Review of a minibinder design series against a SpoVG family protein

The target was a SpoVG family protein from Bacillota, a family named for its link to sporulation; the sequence used may be one domain of the whole protein.

Target sequence: MATKQSENGQKKKAPAFSAKIDALCDTGSSTKAFASVCISGRFVVRDIAVMEGKNGLFARMPCRSYQDRHGNTHYSDTFFPLNANDRTAINEAVLSAYQQELEQSEAEGLDESEDASEGMAPQM

The binder was a 75-residue helical minibinder.

Starting binder sequence: GSAIRFLEELKEEIEDFSDKELEKAAEILIRFARKNGFSEDIIETFRVHLEQEMNPKYVIVNFIRVMLEMLKANQ

Co-folded model of the target and the binder:
């Protein structure tokens, strides 16, 4: 009934998750960047953090701190996926955007660098 | 019900848990989630989250809150 590339009557849709980096953070911090994710082209979630975790970088969901009645600080996610596939997809979109941002930042720095004396000066 | 009370009590106690107690709590919560009809999808999301974060307490408290919200919404 539908074509193999897209179904008739179903419009081309925005990707489920697309991400962009809103700010890079200091290199010494476990928080490397902040990102926004657009969901299906319809909703934007801000304050997703690129974090150094146990197994490398990952996207931490936005969270709010609060204190219990004893003054202990806790954290609660204000947005979170309810299944692993969506968590993975958001993570991959954010980390891909972060890697692209780093590559652009390195290329800009290399463009301002003097010619590399070792002949390692690809177009960056 | 008794499921909600268990989770609320655990959430308050978890602040004082050692790393060993937190590991045990995570195992207990996975079994609890299955017994109380939570999907394997939600359980797997919890496992992925635990492998990402350095602070297991944060992940465990977050999972407890998710389950509490879902249980209370079905009252």
């Amino acid at each position: 009934m539908a074509t193999k590339q897209s179904e008739n009557g179903q419009k081309k849709k925005a990707p489920a998750f697309s991400a962009k980096i809103d700010a890079l953070c200091d290199t010494g911090s476990s928080t490397k960047a902040f990102a926004s994710v657009c969901i299906s082209g319809r909703f934007v979630v801000r304050d997703i953090a690129v974090m150094e975790g146990k197994n490398g970088l990952f996207a931490r969901m936005p969270c709010r701190s609060y204190q219990d009645r004893h003054g202990n600080t806790h954290y609660s996610d204000t947005f979170f996926p309810l299944n692993a596939n969506d968590r993975t997809a958001i993570n991959e979109a954010v980390l891909s955007a972060y890697q692209q941002e780093l590559e652009q930042s390195e290329a800009e720095g290399l463009d301002e660098s003097e010619d590399a004396s070792e002949g390692m000066a690809p177009q960056m | 019900g008794s499921a909600i009370r268990f989770l609320e009590e655990l959430k308050e106690e978890i602040e004082d848990f050692s790393d060993k107690e937190l590991e045990k709590a995570a195992e207990i919560l996975i079994r609890f989630a299955r017994k109380n009809g939570f999907s394997e999808d939600i359980i797997e999301t919890f496992r992925v989250h635990l492998e990402q974060e350095m602070n297991p307490k944060y992940v465990i408290v977050n999972f407890i809150r998710v389950m509490l919200e879902m249980l209370k919404a079905n009252q």

The site on the target combined three surfaces. One was a set of strands running from F58 to D77, the second a loop around K54 and N55, and the third a stretch from F80 to N83 leading into a helix that carried A84, R87 and N91. It was a mixed surface: R60, R69 and R87 were positive, D68 and D77 negative, and F58, Y75 and F80 aromatic. In the starting design, binder helix 3 faced the target helix, helix 4 faced the strands, and E12 and E15 on helix 1 reached R69 and H74.

Every structure and every effect on binding described here was computed; none was measured in a laboratory. Each candidate was compared with the working design, meaning the best one so far.

The first candidate carried T45D, in the middle of binder helix 3. It was a far better predicted binder and became the working design. T45 had hydrogen-bonded to the target backbone at N83 and A84 and touched N83 and R87. D45 gave up those hydrogen bonds but formed a salt bridge with target R87, and binder Q52 gained a hydrogen bond to N91. The new charge pairing probably accounted for much of the gain.

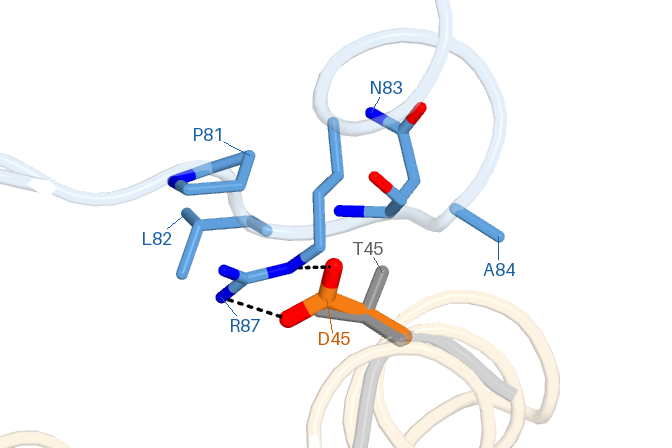
Close-up of T45D, with the old side chain in gray, the new one in orange and target residues P81, L82, N83, A84 and R87 in blue. In every panel, a dashed line is a polar contact in that particular model; some don't hold up in repeat predictions, and the text doesn't count them.

Next came D45N/H49Q/Y58R, covering helix 3 and the start of helix 4. The trio was predicted to impair binding, so the working design stood. N45 kept only a hydrogen bond to target R87 in place of the salt bridge, while Q49 gained hydrogen bonds to D77 and R87. R58 paired with D77 but also sat near R60, a like charge. Losing one charge pair and crowding two positive groups may both have hurt; the substitutions could not be separated.

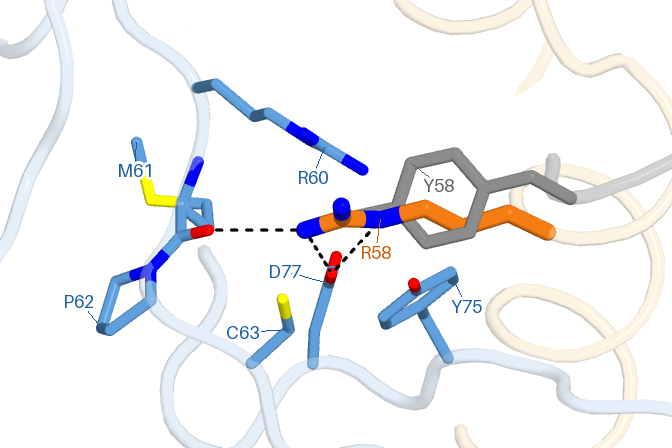
Close-up of Y58R with target residues R60, M61, P62, C63, Y75 and D77.

The third candidate, D45Y, tested an aromatic ring on helix 3. It came out far behind in the prediction and was dropped. Y45 lay against target F80, P81 and R87 and hydrogen-bonded to R87, but the salt bridge was gone, as was Q52's hydrogen bond to N91. Extra ring contact apparently did not make up for the missing negative charge.

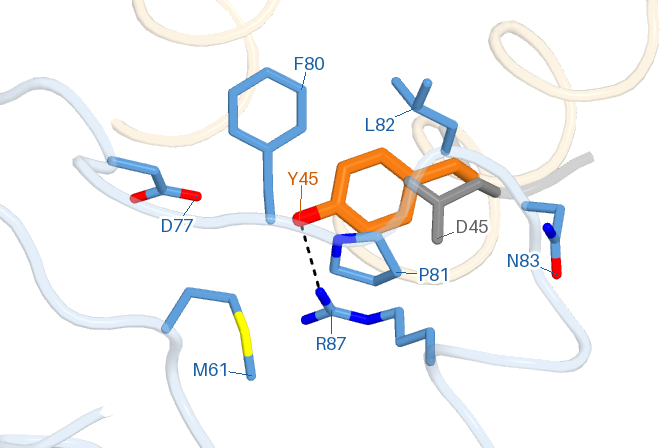
Close-up of D45Y with target residues M61, D77, F80, P81, L82, N83 and R87.

H49Q/E51S/M54D then changed the end of helix 3 and the loop after it. This was a far poorer predicted binder, and the working design was kept. Q49 still touched target R87, and residue 51 still hydrogen-bonded to N55 through its own backbone. M54 had covered G53 and K54, whereas D54 made only marginal contact with K54. The smaller, polar side chain may have cost useful cover, though no single substitution could be blamed.

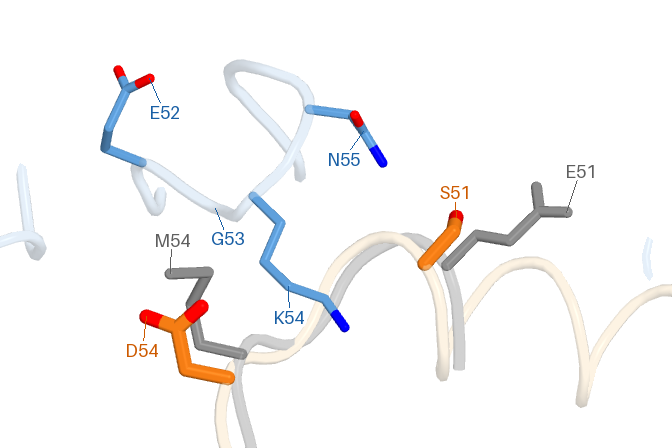
Close-up of E51S and M54D with target residues E52, G53, K54 and N55.

D45M put a flexible nonpolar side chain at position 45. It scored below the working design in the prediction and was not adopted. M45 touched target L82, N83 and R87, so contact was kept while the salt bridge with R87 was lost. As with tyrosine, the likeliest cause was the missing charge.

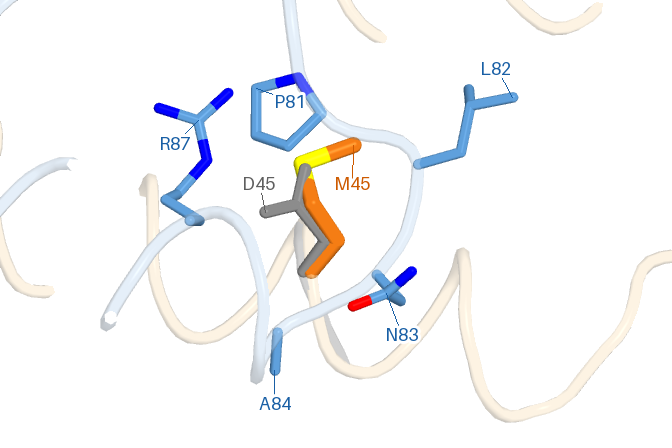
Close-up of D45M with target residues P81, L82, N83, A84 and R87.

E15I, on helix 1, followed. Its predicted binding was about level with the working design, which was retained. E15 had hydrogen-bonded to target H74 but sat near D68, a like charge. I15 gave up that hydrogen bond and rested against D68 and R69. Relief from the repulsion may have offset the lost bond.

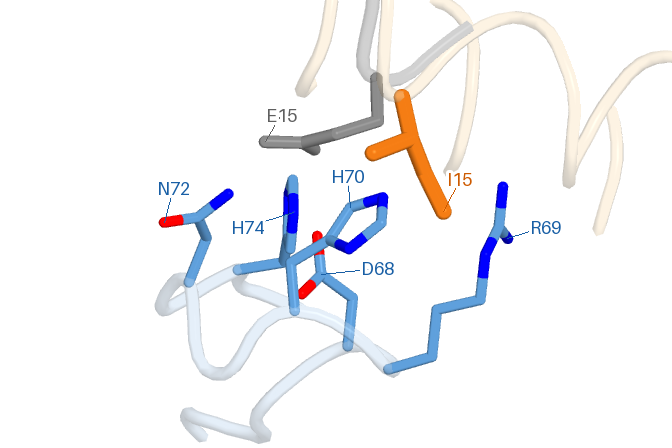
Close-up of E15I with target residues D68, R69, H70, N72 and H74.

E15Q/I42M/L50W touched helix 1 and both ends of helix 3. The combination was predicted to impair binding and was set aside. Q15 still touched target H74 without the hydrogen bond, M42 stayed at the fringe of L82 as I42 had, and residue 50 kept its backbone hydrogen bond to K54. Binder Q52 lost its bond to N91. These modest shifts did not clearly explain the decline.

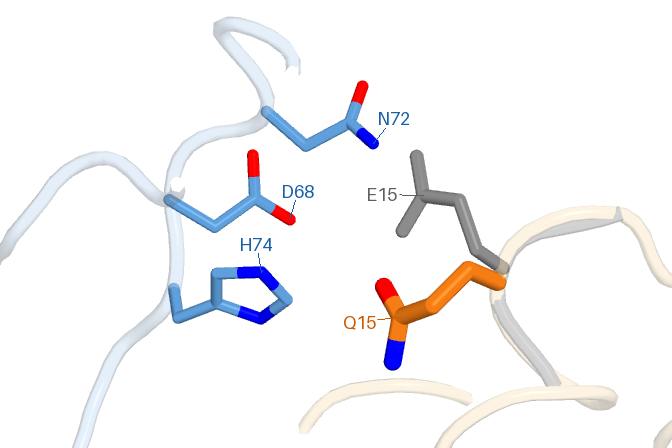
Close-up of E15Q with target residues D68, N72 and H74.

E12K/E44K/V48A changed one position on helix 1 and two on helix 3. It was a far poorer predicted binder, and the working design carried on. E12 had formed a salt bridge with target R69; K12 made no steady contact. K44 only grazed A84, and A48 lost V48's contact with R87. Placing a positive charge near R69 and shortening residue 48 were both plausible faults, but they were not tested apart.

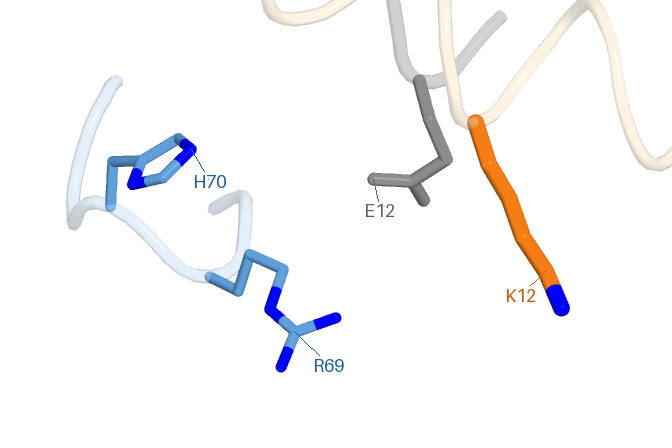
Close-up of E12K with target residues R69 and H70.

E12L tested the helix 1 position alone. In the prediction it came out roughly even, and it was not carried forward. The side-chain salt bridge to target R69 disappeared, while the backbone of L12 hydrogen-bonded to the same residue. That replacement contact may be why the loss cost so little.

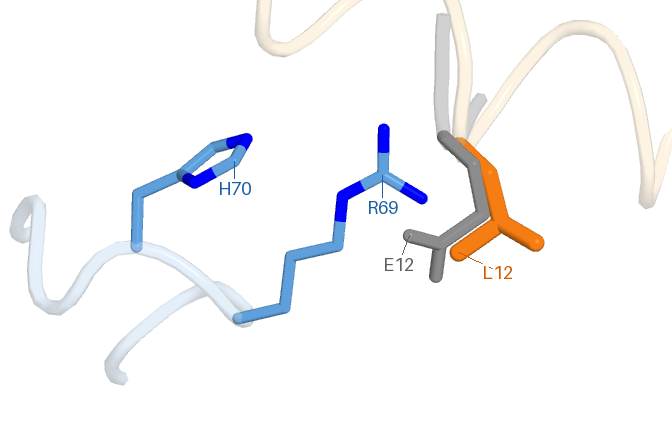
Close-up of E12L with target residues R69 and H70.

E12Y/E15M/D45A altered two helix 1 positions and the helix 3 aspartate. It fell far behind in the prediction and was rejected. Y12 lay against target R69 and M15 against H74, but A45 touched only N83 and could not pair with R87. The loss of that charge was a likely contributor, though the three changes arrived together.

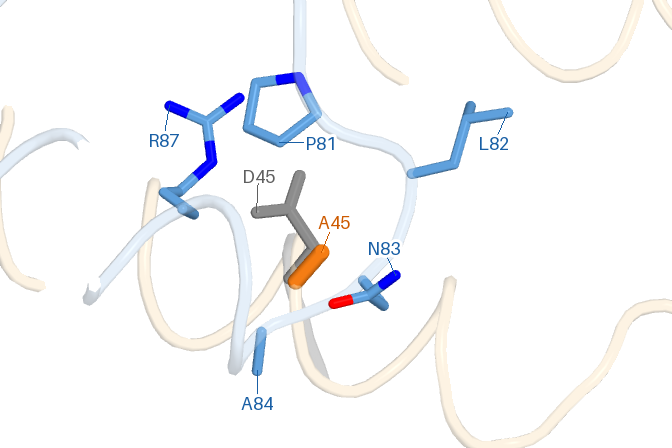
Close-up of D45A with target residues P81, L82, N83, A84 and R87.

V48L lengthened a nonpolar side chain on helix 3. It was a better predicted binder and became the working design. V48 had touched only target R87; L48 reached both A84 and R87, while binder E44 lost its contact with A84. The larger nonpolar side chain probably covered the target helix more fully.

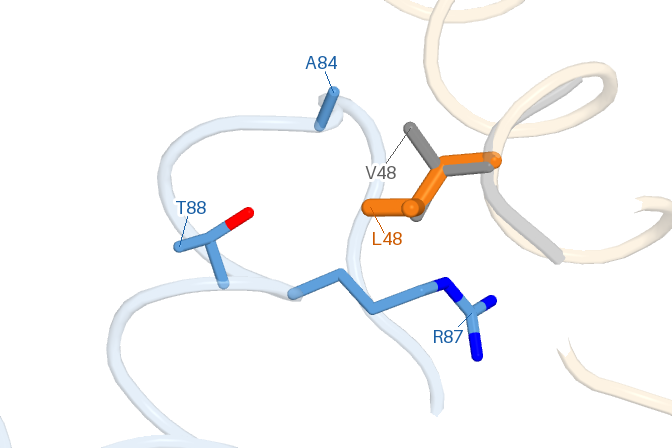
Close-up of V48L with target residues A84, R87 and T88.

Y58R was then tried by itself on helix 4. It was predicted to impair binding, and Y58 stayed. Y58 had rested against target Y75 and D77 and hydrogen-bonded to D77. R58 formed a salt bridge with D77 but also sat close to the like-charged R60, which may have outweighed the new pairing. Binder E12 also lost its salt bridge with R69.

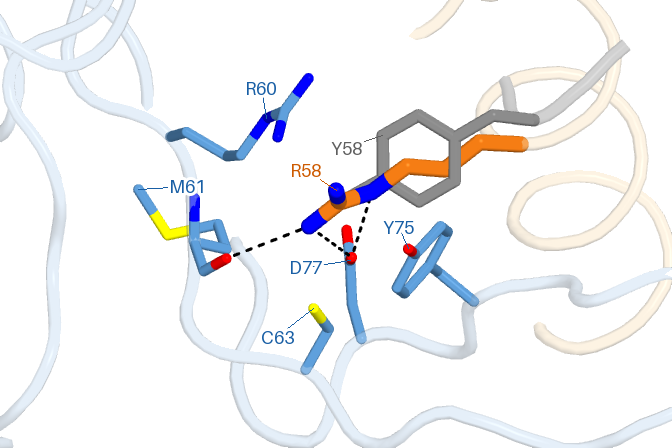
Close-up of Y58R with target residues R60, M61, C63, Y75 and D77.

H49E/E51Q/N62D combined two helix 3 changes with one on helix 4. Its predicted binding was far poorer, so the working design remained. The model could not place this binder reliably, leaving no new contacts to interpret. N62 had hydrogen-bonded to the target backbone at Y75 and D77; an aspartate there would bring a negative charge towards D77, a possible but unproven cause.

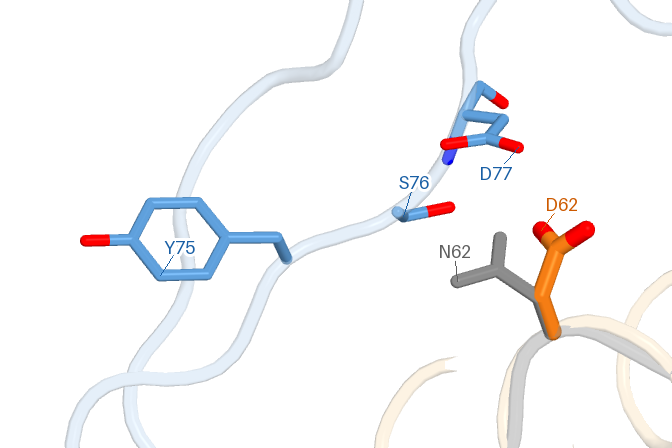
Close-up of N62D, laid onto the earlier design's pose, with target residues Y75, S76 and D77.

E51S was examined alone near the end of helix 3. It was neither clearly ahead nor behind in the prediction, and it was not adopted. Residue 51 held target N55 through a backbone hydrogen bond before and after, which probably explains why the side chain mattered little.

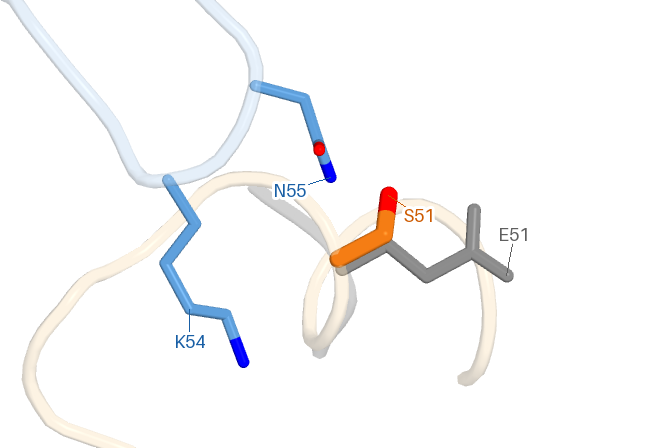
Close-up of E51S with target residues K54 and N55.

H49Q/M54D/V66T spanned helix 3, the loop and helix 4. The set scored below the working design in the prediction and was discarded. Q49 still touched target R87, D54 gained a hydrogen bond to the K54 backbone, and T66 still touched F80. Elsewhere, Y58 and N62 lost their packing against D77 and Q52 its bond to N91. The direct contacts did not show which substitution was responsible.

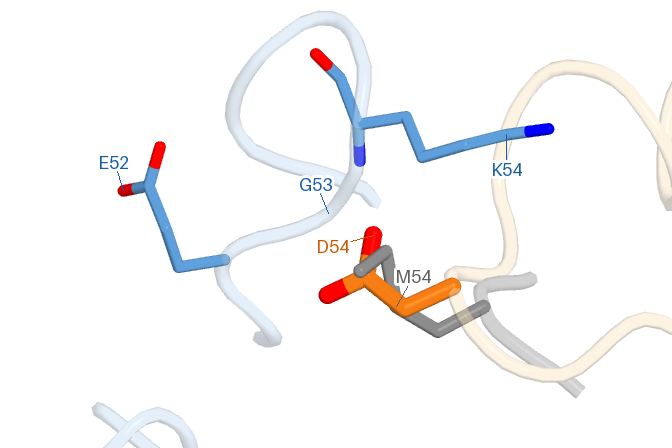
Close-up of M54D with target residues E52, G53 and K54.

D45W/H49D/N62K changed three contact positions across helices 3 and 4. It was a far poorer predicted binder and went no further. No dependable placement emerged, so its contacts could not be read. Replacing D45 removed the charge that had paired with target R87, a likely part of the problem.

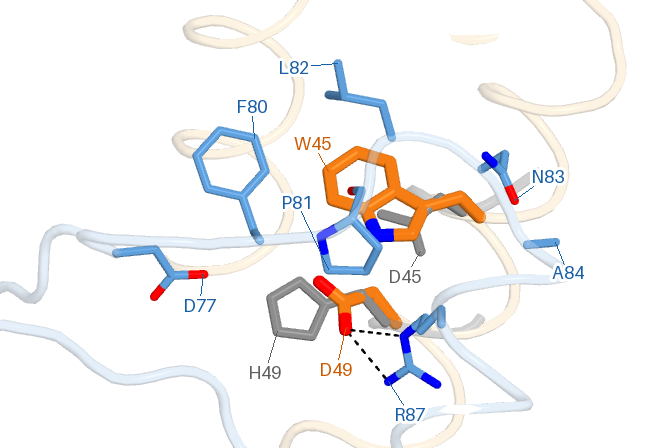
Close-up of D45W and H49D with target residues D77, F80, P81, L82, N83, A84 and R87.

D45S/H49D/Y58R again changed both helices. In the prediction it came out far behind, leaving the working design in place. Its pose, too, was unreliable. S45 could not supply the charge that D45 had offered target R87, though the other two substitutions may also have contributed.

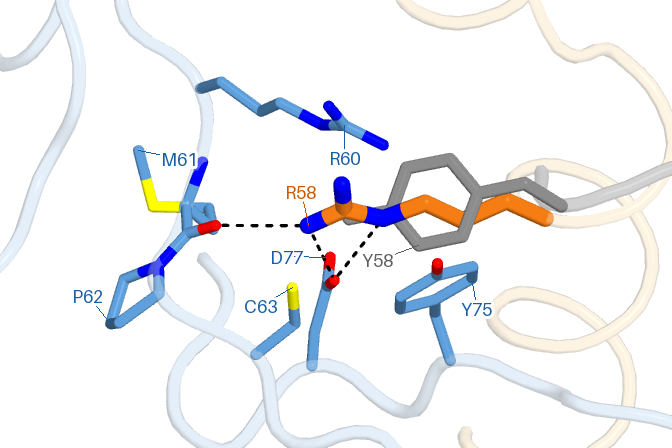
Close-up of Y58R with target residues R60, M61, P62, C63, Y75 and D77.

E51S/K57F/E69L paired the helix 3 serine with two changes on helix 4. Together they were predicted to improve binding, and all three entered the working design. S51 kept the backbone bond to target N55, and L69 stayed at the edge of F80, as E69 had. K57 had only skimmed H74, whereas F57 lay firmly against it, and Y58 gained contact with M124. The aromatic contact with H74 may have helped, but K57F was never isolated. The gain came despite losing the salt bridge between binder E12 and target R69.

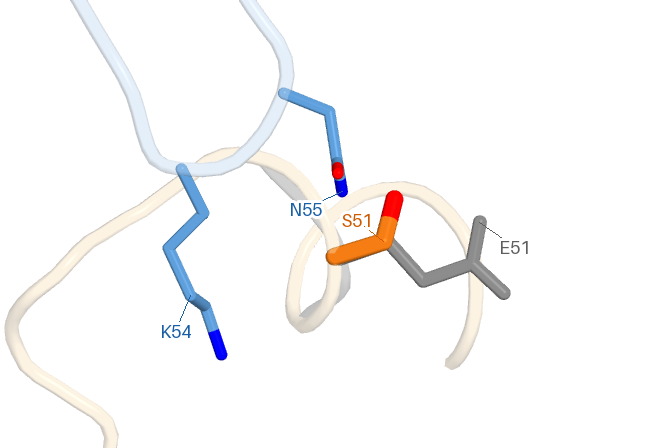
Close-up of E51S with target residues K54 and N55.

L50K changed a helix 3 residue beside the target's K54 loop. Predicted binding was about the same, and L50 was retained. Residue 50 kept its backbone hydrogen bond to target K54 in both versions, which likely made the side chain a minor factor.

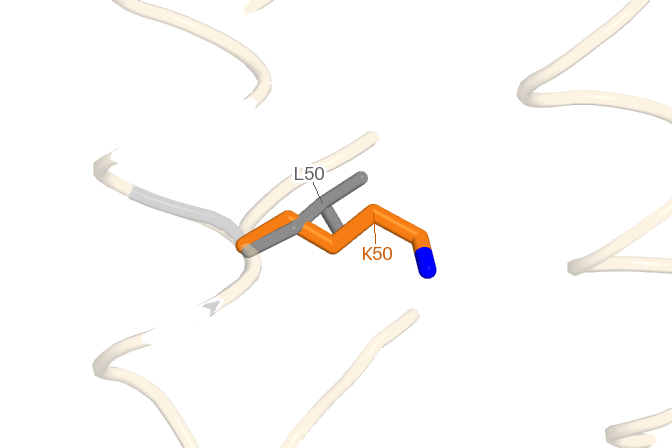
Close-up of L50K, where no target residue is close enough to be drawn.

The best design overall therefore carried T45D/V48L/E51S/K57F/E69L and was a far better predicted binder than the starting design.

Final binder sequence: GSAIRFLEELKEEIEDFSDKELEKAAEILIRFARKNGFSEDIIEDFRLHLSQEMNPFYVIVNFIRVMLLMLKANQ

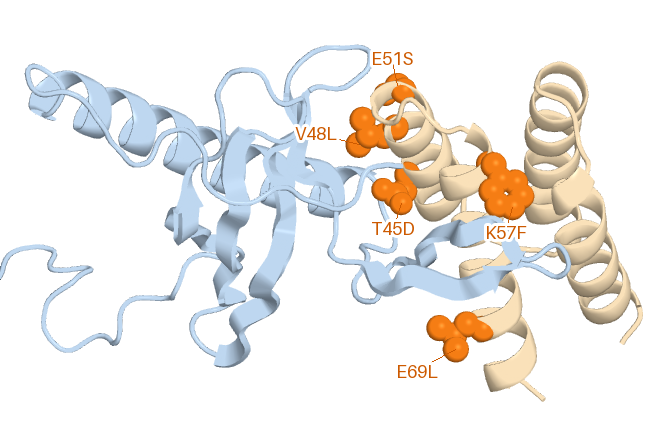
The whole final complex, with the target in pale blue, the binder in pale orange and the side chains that differ from the start as orange spheres.

For the next round, the predictions favored keeping a short negative side chain at binder position 45, facing target R87. Tyrosine and methionine each fell short there alone, and asparagine, alanine, tryptophan and serine did so in combinations. At 48, leucine beat valine against target A84 and R87; alanine appeared only in a poor combination. At 58, tyrosine suited Y75 and D77, while arginine, beside target R60, was worse even alone. An aromatic side chain at 57 looked promising against H74, though its separate effect was unknown.

Binder N62 made polar contacts with the D77 backbone and is best kept, since both charged replacements appeared only in failed combinations. H49 and M54 also merit caution: their replacements always came in sets that scored worse, so neither was judged alone. Positions 50 and 51 held the target's K54 and N55 through their backbones and tolerated lysine and serine respectively. Helix 1 was also forgiving, with E12L and E15I roughly neutral, but a lysine at 12, facing target R69, is best avoided. Above all, the predictions warned against giving up the negative charge opposite R87 for more surface contact.